How can a small helical protein cover a patch of greasy side chains while also satisfying the charges and exposed backbone around it? That is the problem posed by this site on a nuclear transport factor 2 family protein from Seonamhaeicola maritimus. Every structure and binding verdict here comes from computation, not experiment.

Target: MRQHSSIIVNLEKGWDSCKDYMIEDASFEAQGEAFTGVDKVKVYVDAMAGLANATMSGSSYKIHSSAFDEVNNTALFFATFTGTHSGDGGPIPPTNKTTNTHYVYSIKMNEEGMVENMTKIWNSSWAFRELGWMKI

Starting minibinder: SRKKTKEEKEAFRIVMNNMEFYPPQLAALLVKYEAVSKKLSKEAKRKLIKQALAVARKAYKKKKAEGLEGKAEILKILIKFFEEELKEV

The predicted pose of the binder on its target:
Amino acid sequence: MRQHSSIIVNLEKGWDSCKDYMIEDASFEAQGEAFTGVDKVKVYVDAMAGLANATMSGSSYKIHSSAFDEVNNTALFFATFTGTHSGDGGPIPPTNKTTNTHYVYSIKMNEEGMVENMTKIWNSSWAFRELGWMKI
Amino acid sequence: SRKKTKEEKEAFRIVMNNMEFYPPQLAALLVKYEAVSKKLSKEAKRKLIKQALAVARKAYKKKKAEGLEGKAEILKILIKFFEEELKEV
Repeated sequence: MRQHSSIIVNLEKGWDSCKDYMIEDASFEAQGEAFTGVDKVKVYVDAMAGLANATMSGSSYKIHSSAFDEVNNTALFFATFTGTHSGDGGPIPPTNKTTNTHYVYSIKMNEEGMVENMTKIWNSSWAFRELGWMKI
Repeated sequence: SRKKTKEEKEAFRIVMNNMEFYPPQLAALLVKYEAVSKKLSKEAKRKLIKQALAVARKAYKKKKAEGLEGKAEILKILIKFFEEELKEV
């Protein structure tokens, strides 16, 4: 129940929760068919809020390491997402399967400290197989 | 810069581990501060602290307006930390 309430609040706060901290057209990049058409941070954040708020339960994120690249004014985060497909909004009805999936965020800032690019490195096929979204 | 208190270390950790609830910009600024603040010029350090304060204060106001008191308290700890750091620059 507590996680459900947090998820609902985050749905209302997707792009609006971070637009003041990023340039309006902050770009997003990630390789994979699941990210077709997802080329702005706004689109990505709204999609992730929907996933976390409606589709997944038990969602948690754990940063294993982080670093800062001074030359490119870029923060790097290596993390794991854990979540269970228990709700609506996935590509198929709830599977009640759980993923533990690694990802890296690269968050580049301009000289004013505004995010201009966010890149995600993620093994989507691993996560989709764990969630029962792929029959491979 | 002084050593962080236990509460300040925890606030840094919480914000960096919860980017879906706290601004990714703030997480990135915290990582930058940890990595470079001690070797920055006074002017550059002041700019970095002001950037972190601007983001944290705006996020705090939003969390308070939304009634998210626990998240607002984490941000208040960060705000007080950076306000103290700014005085020492």

Initially, the binder's first loop and helix 2 lie against the target's strands, while helix 3 reaches target loops around Y21 and E111. Each step swaps binder residues in the best design so far, called the reference.

## Step 1: positions 27 and 31

Does A27→S + V31→W enhance predicted affinity? No, it is greatly diminished, and no reliable pose emerges. In helix 2, A27 grazes target F77, while V31 rests against target S66, A67, A75 and F77. Tryptophan may be too bulky there, but the serine could share the blame.

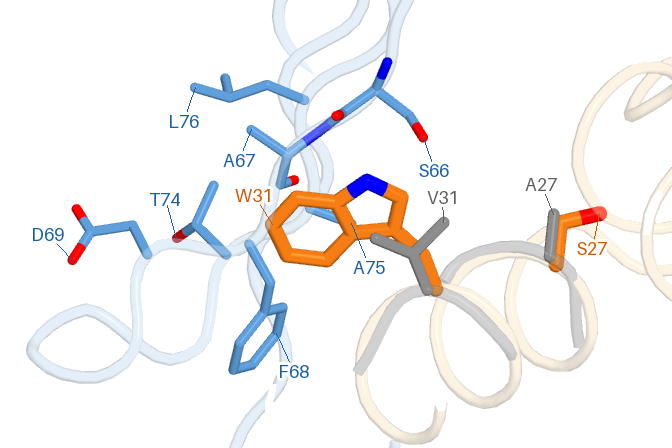
A27→S + V31→W laid onto the earlier pose near target S66, A67 and A75, with old side chains gray, new ones orange and target residues blue. In every panel, a dashed line is a polar contact in that particular model; only those that persist from model to model count as bonds in the text.

## Step 2: positions 25 and 66

What happens to binding with Q25→L + E66→F? It likely falls sharply, and the model cannot place the binder confidently. Q25, in helix 2, hydrogen-bonds to the backbone of target G113, which leucine's side chain cannot do. That is a plausible cause, though the swap at E66, a helix 3 residue without a lasting target contact, may contribute.

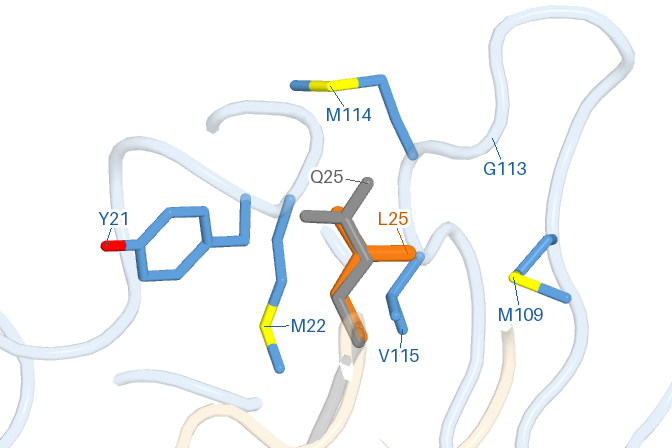
Q25→L laid onto the earlier pose near target Y21, G113 and V115.

## Step 3: positions 27 and 68

True or false: A27→S + L68→K weakens predicted binding. True, drastically, with no trustworthy pose. Loop residue L68 has no stable hold on the target. Serine may suit helix 2 and the nearby target F77 less well than alanine, but it is never tested alone.

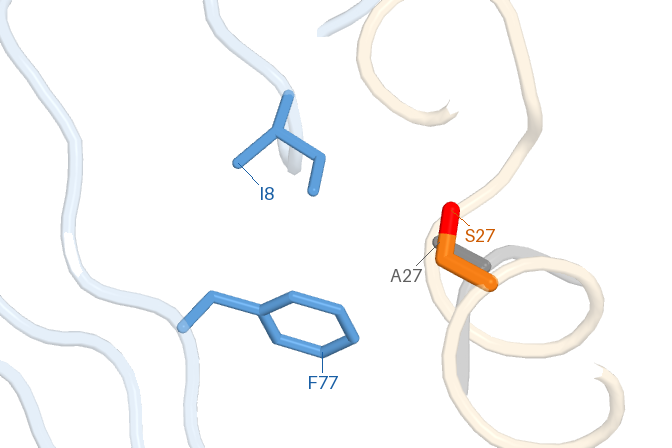
A27→S near target I8 and F77.

## Step 4: positions 20 and 25

Is E20→W + Q25→N a predicted improvement or regression? A large improvement, and it becomes the reference. Loop residue E20 leans only on target Y61, whereas tryptophan reaches target L11, C18, V45, Y105 and M118, apparently filling a hydrophobic pocket ill suited to a carboxylate. N25 keeps the hydrogen bond to target G113 and adds one to the backbone of target Y21. Either swap, or both, could drive the gain.

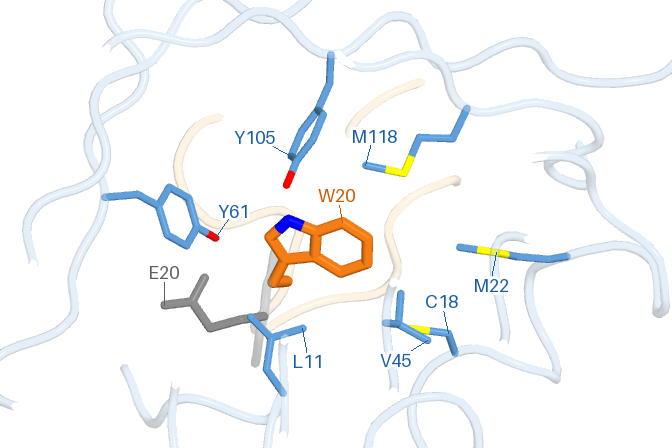
E20→W among target L11, C18, V45, Y61, Y105 and M118.

## Step 5: positions 21 and 22

Does F21→Y + Y22→D raise predicted affinity over the reference? No, it drops steeply. The binder's loop residue F21 lies against target I7, I8 and V9, but tyrosine only brushes target N10 and Y61. The new aspartate meets target S17, and binder K62 loses its salt bridge to target D20. Lost hydrophobic contact may be the cost, though the swaps are not separated.

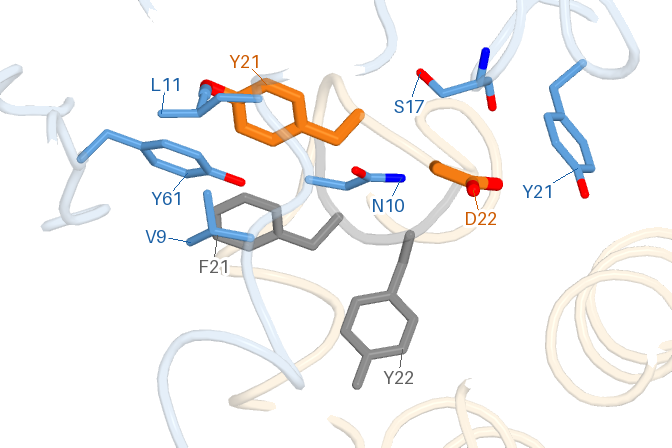
F21→Y + Y22→D, with the old binder laid onto the new pose, near target V9, N10, S17 and Y61.

## Step 6: position 66

What does E66→L do to binding? It likely goes up, and the swap is kept. The glutamate skims target K13, and leucine has no persistent target contact. Binder F21 picks up target N10, so the benefit may be indirect, perhaps through steadying helix 3.

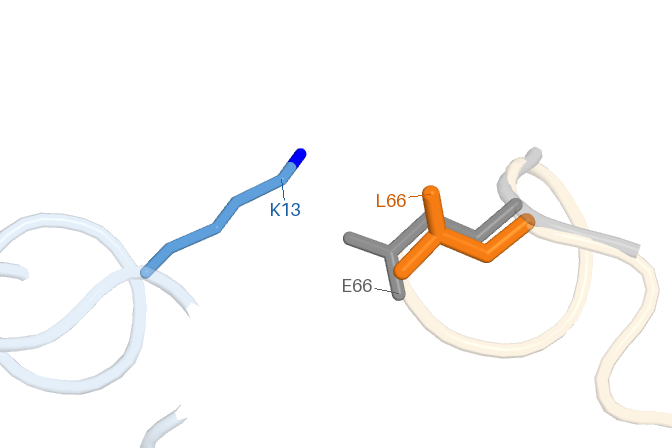
E66→L near target K13.

## Step 7: position 25

True or false: N25→Q makes a weaker binder in the model. True, much weaker. Glutamine keeps the bond to target G113 and adds contact with target M114 and V115, but loses the backbone bond to target Y21. Binder W20 also slips from target L11 and M118. Asparagine therefore matters in this design, probably because its shorter amide bridges both stretches of backbone.

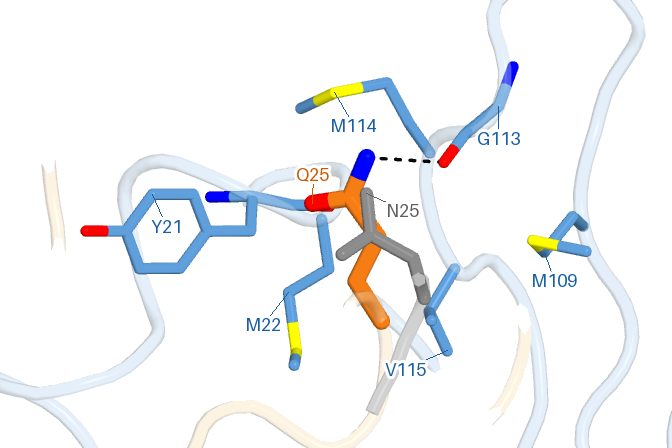
N25→Q near target Y21, G113, M114 and V115.

## Step 8: position 71

Is K71→F expected to improve binding or set it back? It is a severe setback. In helix 4, lysine just reaches target N10, while phenylalanine settles against target H4. These contacts leave the loss unexplained.

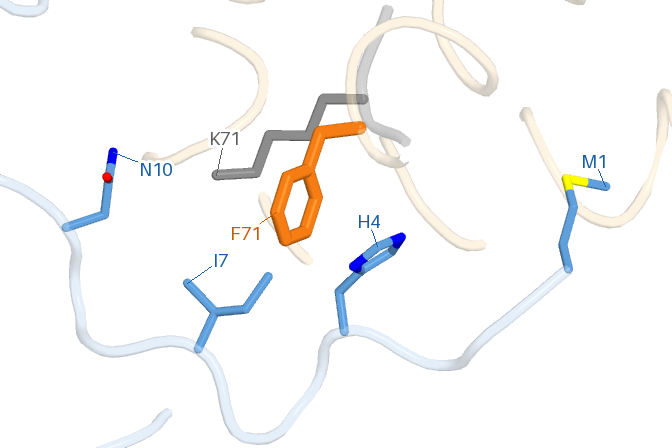
K71→F near target H4 and N10.

## Step 9: positions 20 and 25

Does W20→F + N25→S enhance modelled affinity? No, it is heavily reduced. Phenylalanine retains target V45, Y105 and M118 but gives up L11, C18 and Y61. Serine loses the backbone bonds to target Y21 and G113. Both replacements seem too small, and their costs cannot be separated.

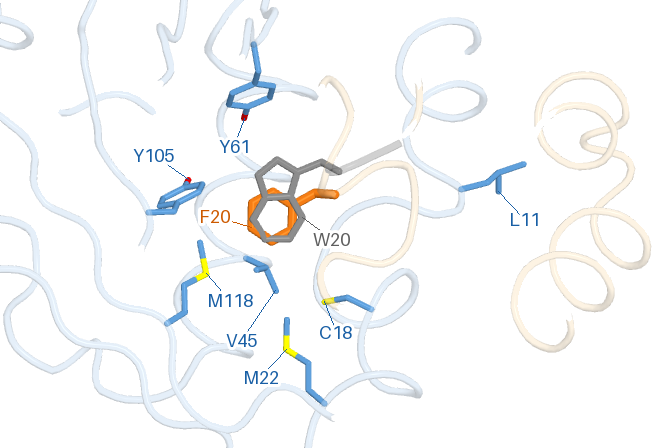
W20→F among target L11, C18, V45, Y61, Y105 and M118.

## Step 10: positions 29 and 68

How does binding respond to L29→I + L68→D? It likely goes down. In helix 2, isoleucine touches target M109 just as leucine does, and neither residue at 68 engages the target steadily. A charge at 68 might disturb the binder's own loop, but the contacts offer no answer.

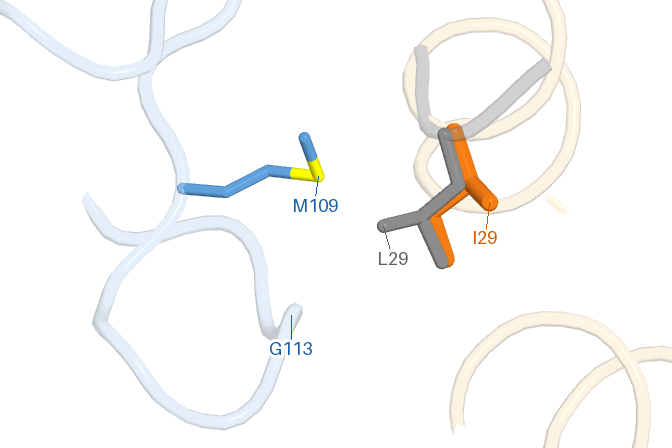
L29→I near target M109 and G113.

## Step 11: positions 25 and 28

True or false: N25→Y + A28→V lowers predicted affinity. True, by a wide margin, and the pose becomes uncertain. Tyrosine removes the amide that bonds to target Y21 and G113, while valine adds bulk where A28, in helix 2, meets target M109. Either could crowd the interface.

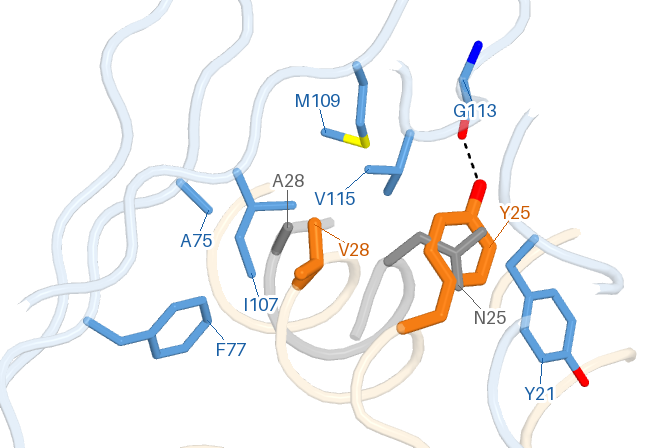
N25→Y + A28→V near target Y21, M109, G113 and V115.

## Step 12: position 25

For predicted binding, is N25→T an advance or a regression? A major regression, with no dependable pose. Threonine is polar and similar in size, but its hydroxyl presumably cannot reproduce the amide's bonds to target Y21 and G113.

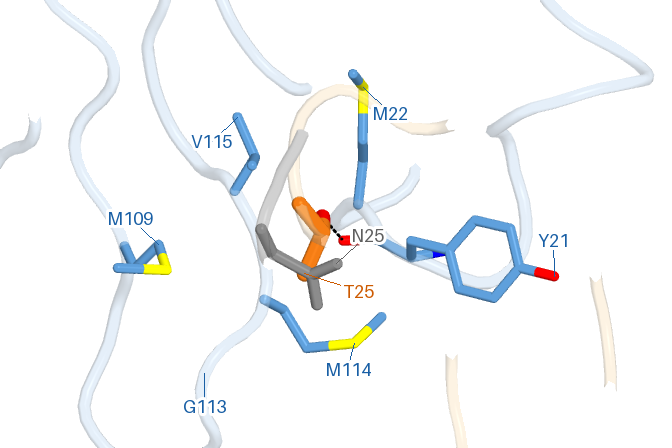
N25→T near target Y21, M109 and G113.

## Step 13: positions 29 and 63

Does L29→I + K63→R show higher computed affinity? No, it is comparable, so the reference stands. Isoleucine again meets target M109. In helix 3, lysine brushes target N10, and arginine brushes both N10 and target Y21. Isoleucine thus seems tolerated, which points tentatively to L68→D as the trouble in step 10.

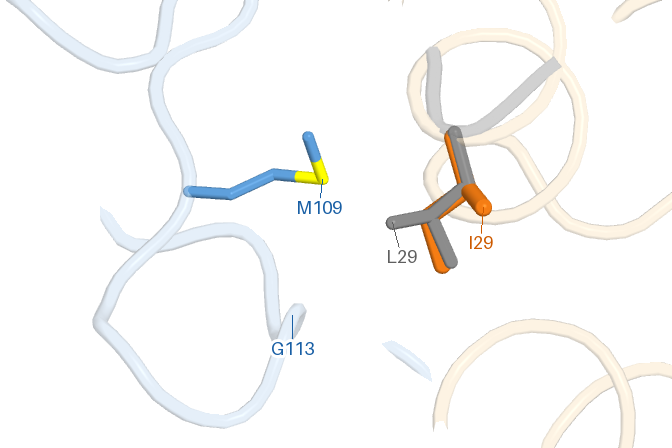
L29→I beside target M109 and G113.

## Step 14: position 32

What becomes of binding with K32→Y? It likely plunges. In helix 2, lysine lies along target F68 and hydrogen-bonds to target N73, but tyrosine keeps neither contact. The pose shifts, and binder V31 leaves target A75. A flexible chain with a polar tip appears to fit this edge better than a rigid ring.

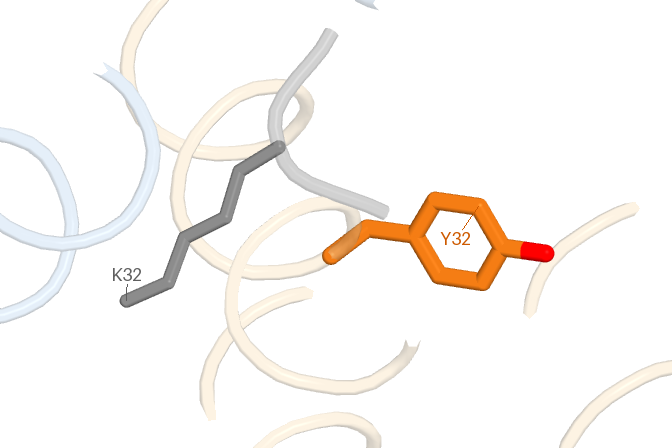
K32→Y, with the old binder laid onto the new pose and no target residue close enough to draw.

## Step 15: position 23

True or false: P23→M is predicted to weaken binding. True, and greatly. Both residues touch target Y21, but binder M19, W20 and F21 lose target I107, L11 and N10, respectively. Proline's rigidity may hold this loop in shape, and new polar contacts from binder K62 and K63 do not make up the loss.

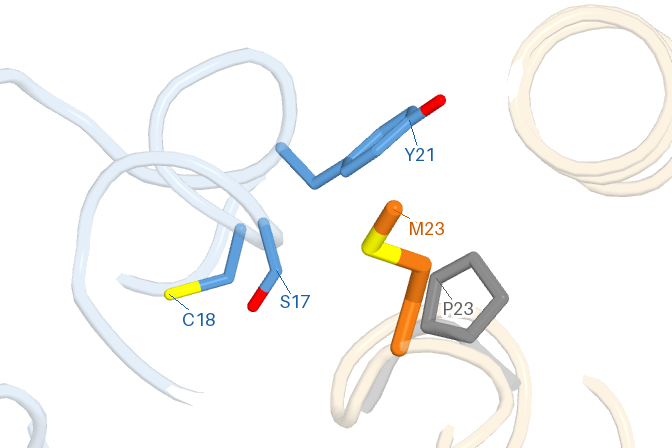
P23→M near target S17, C18 and Y21.

## Step 16: position 44

Is A44→K a gain or a loss for predicted binding? A gain, giving a new reference. Neither residue at this helix 3 position makes lasting contact with the target. Added positive charge might complement the acidic target, but that is conjecture.

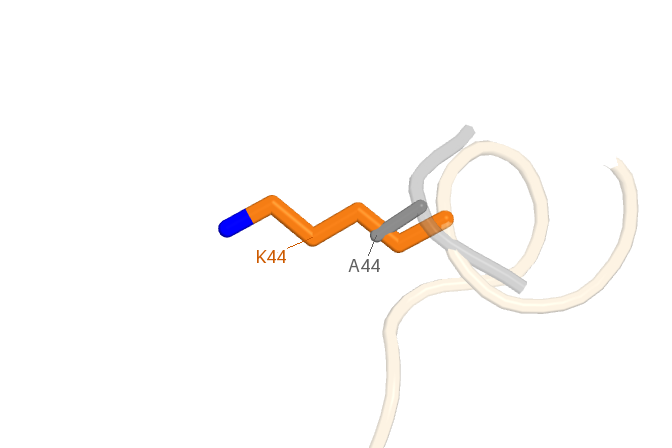
A44→K, with no target residue close enough to draw.

## Step 17: position 19

Does M19→L enhance predicted affinity? No, it is about level, and methionine stays. Leucine preserves this loop position's contact with target F77 and Y105, adding target I107 and a backbone hydrogen bond to target Y61. Either hydrophobic chain seems adequate.

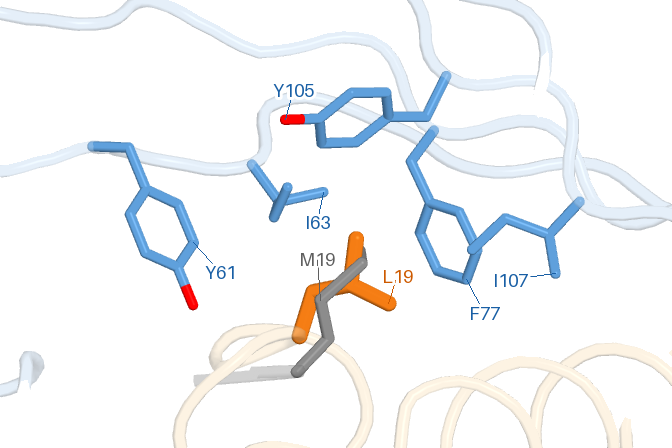
M19→L near target Y61, F77, Y105 and I107.

## What the target wants

The best design carries E20→W + Q25→N + A44→K + E66→L. It is predicted to bind far better than the start, with a confidently modelled interface.

Final sequence: SRKKTKEEKEAFRIVMNNMWFYPPNLAALLVKYEAVSKKLSKEKKRKLIKQALAVARKAYKKKKALGLEGKAEILKILIKFFEEELKEV

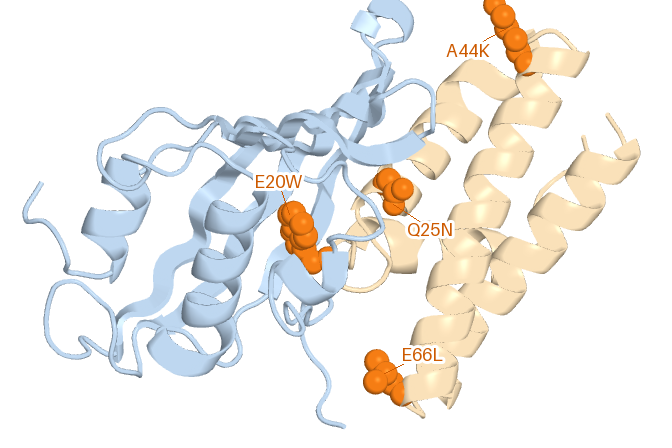
The final complex, with the target pale blue, the binder pale orange and side chains that differ from the start as orange spheres.

The predictions favor a hydrophobic binder loop: methionine or leucine at 19 against target F77 and Y105, tryptophan at 20 against target V45, Y61, Y105 and M118, and proline at 23. At 25 they favor asparagine, bonded to the backbones of target Y21 and G113.

Along helix 2, the favored design keeps small A27, A28 and V31 against the target's strands and M109, although their replacements are tested only in pairs. Position 29 appears to accept leucine or isoleucine, and lysine at 32 links target F68 and N73. Binder K39, K62 and K63 form salt bridges with target E70, D20 and E12, respectively. Leucine at 66 and lysine at 44 help in the model without steady target contact.

The predictions argue against glutamine or threonine at 25, methionine at 23, tyrosine at 32 and phenylalanine at 71. With less certainty, they also discourage a smaller ring at 20, more polar residues at 21 and 27, extra bulk at 28 or 31, and charge at 68.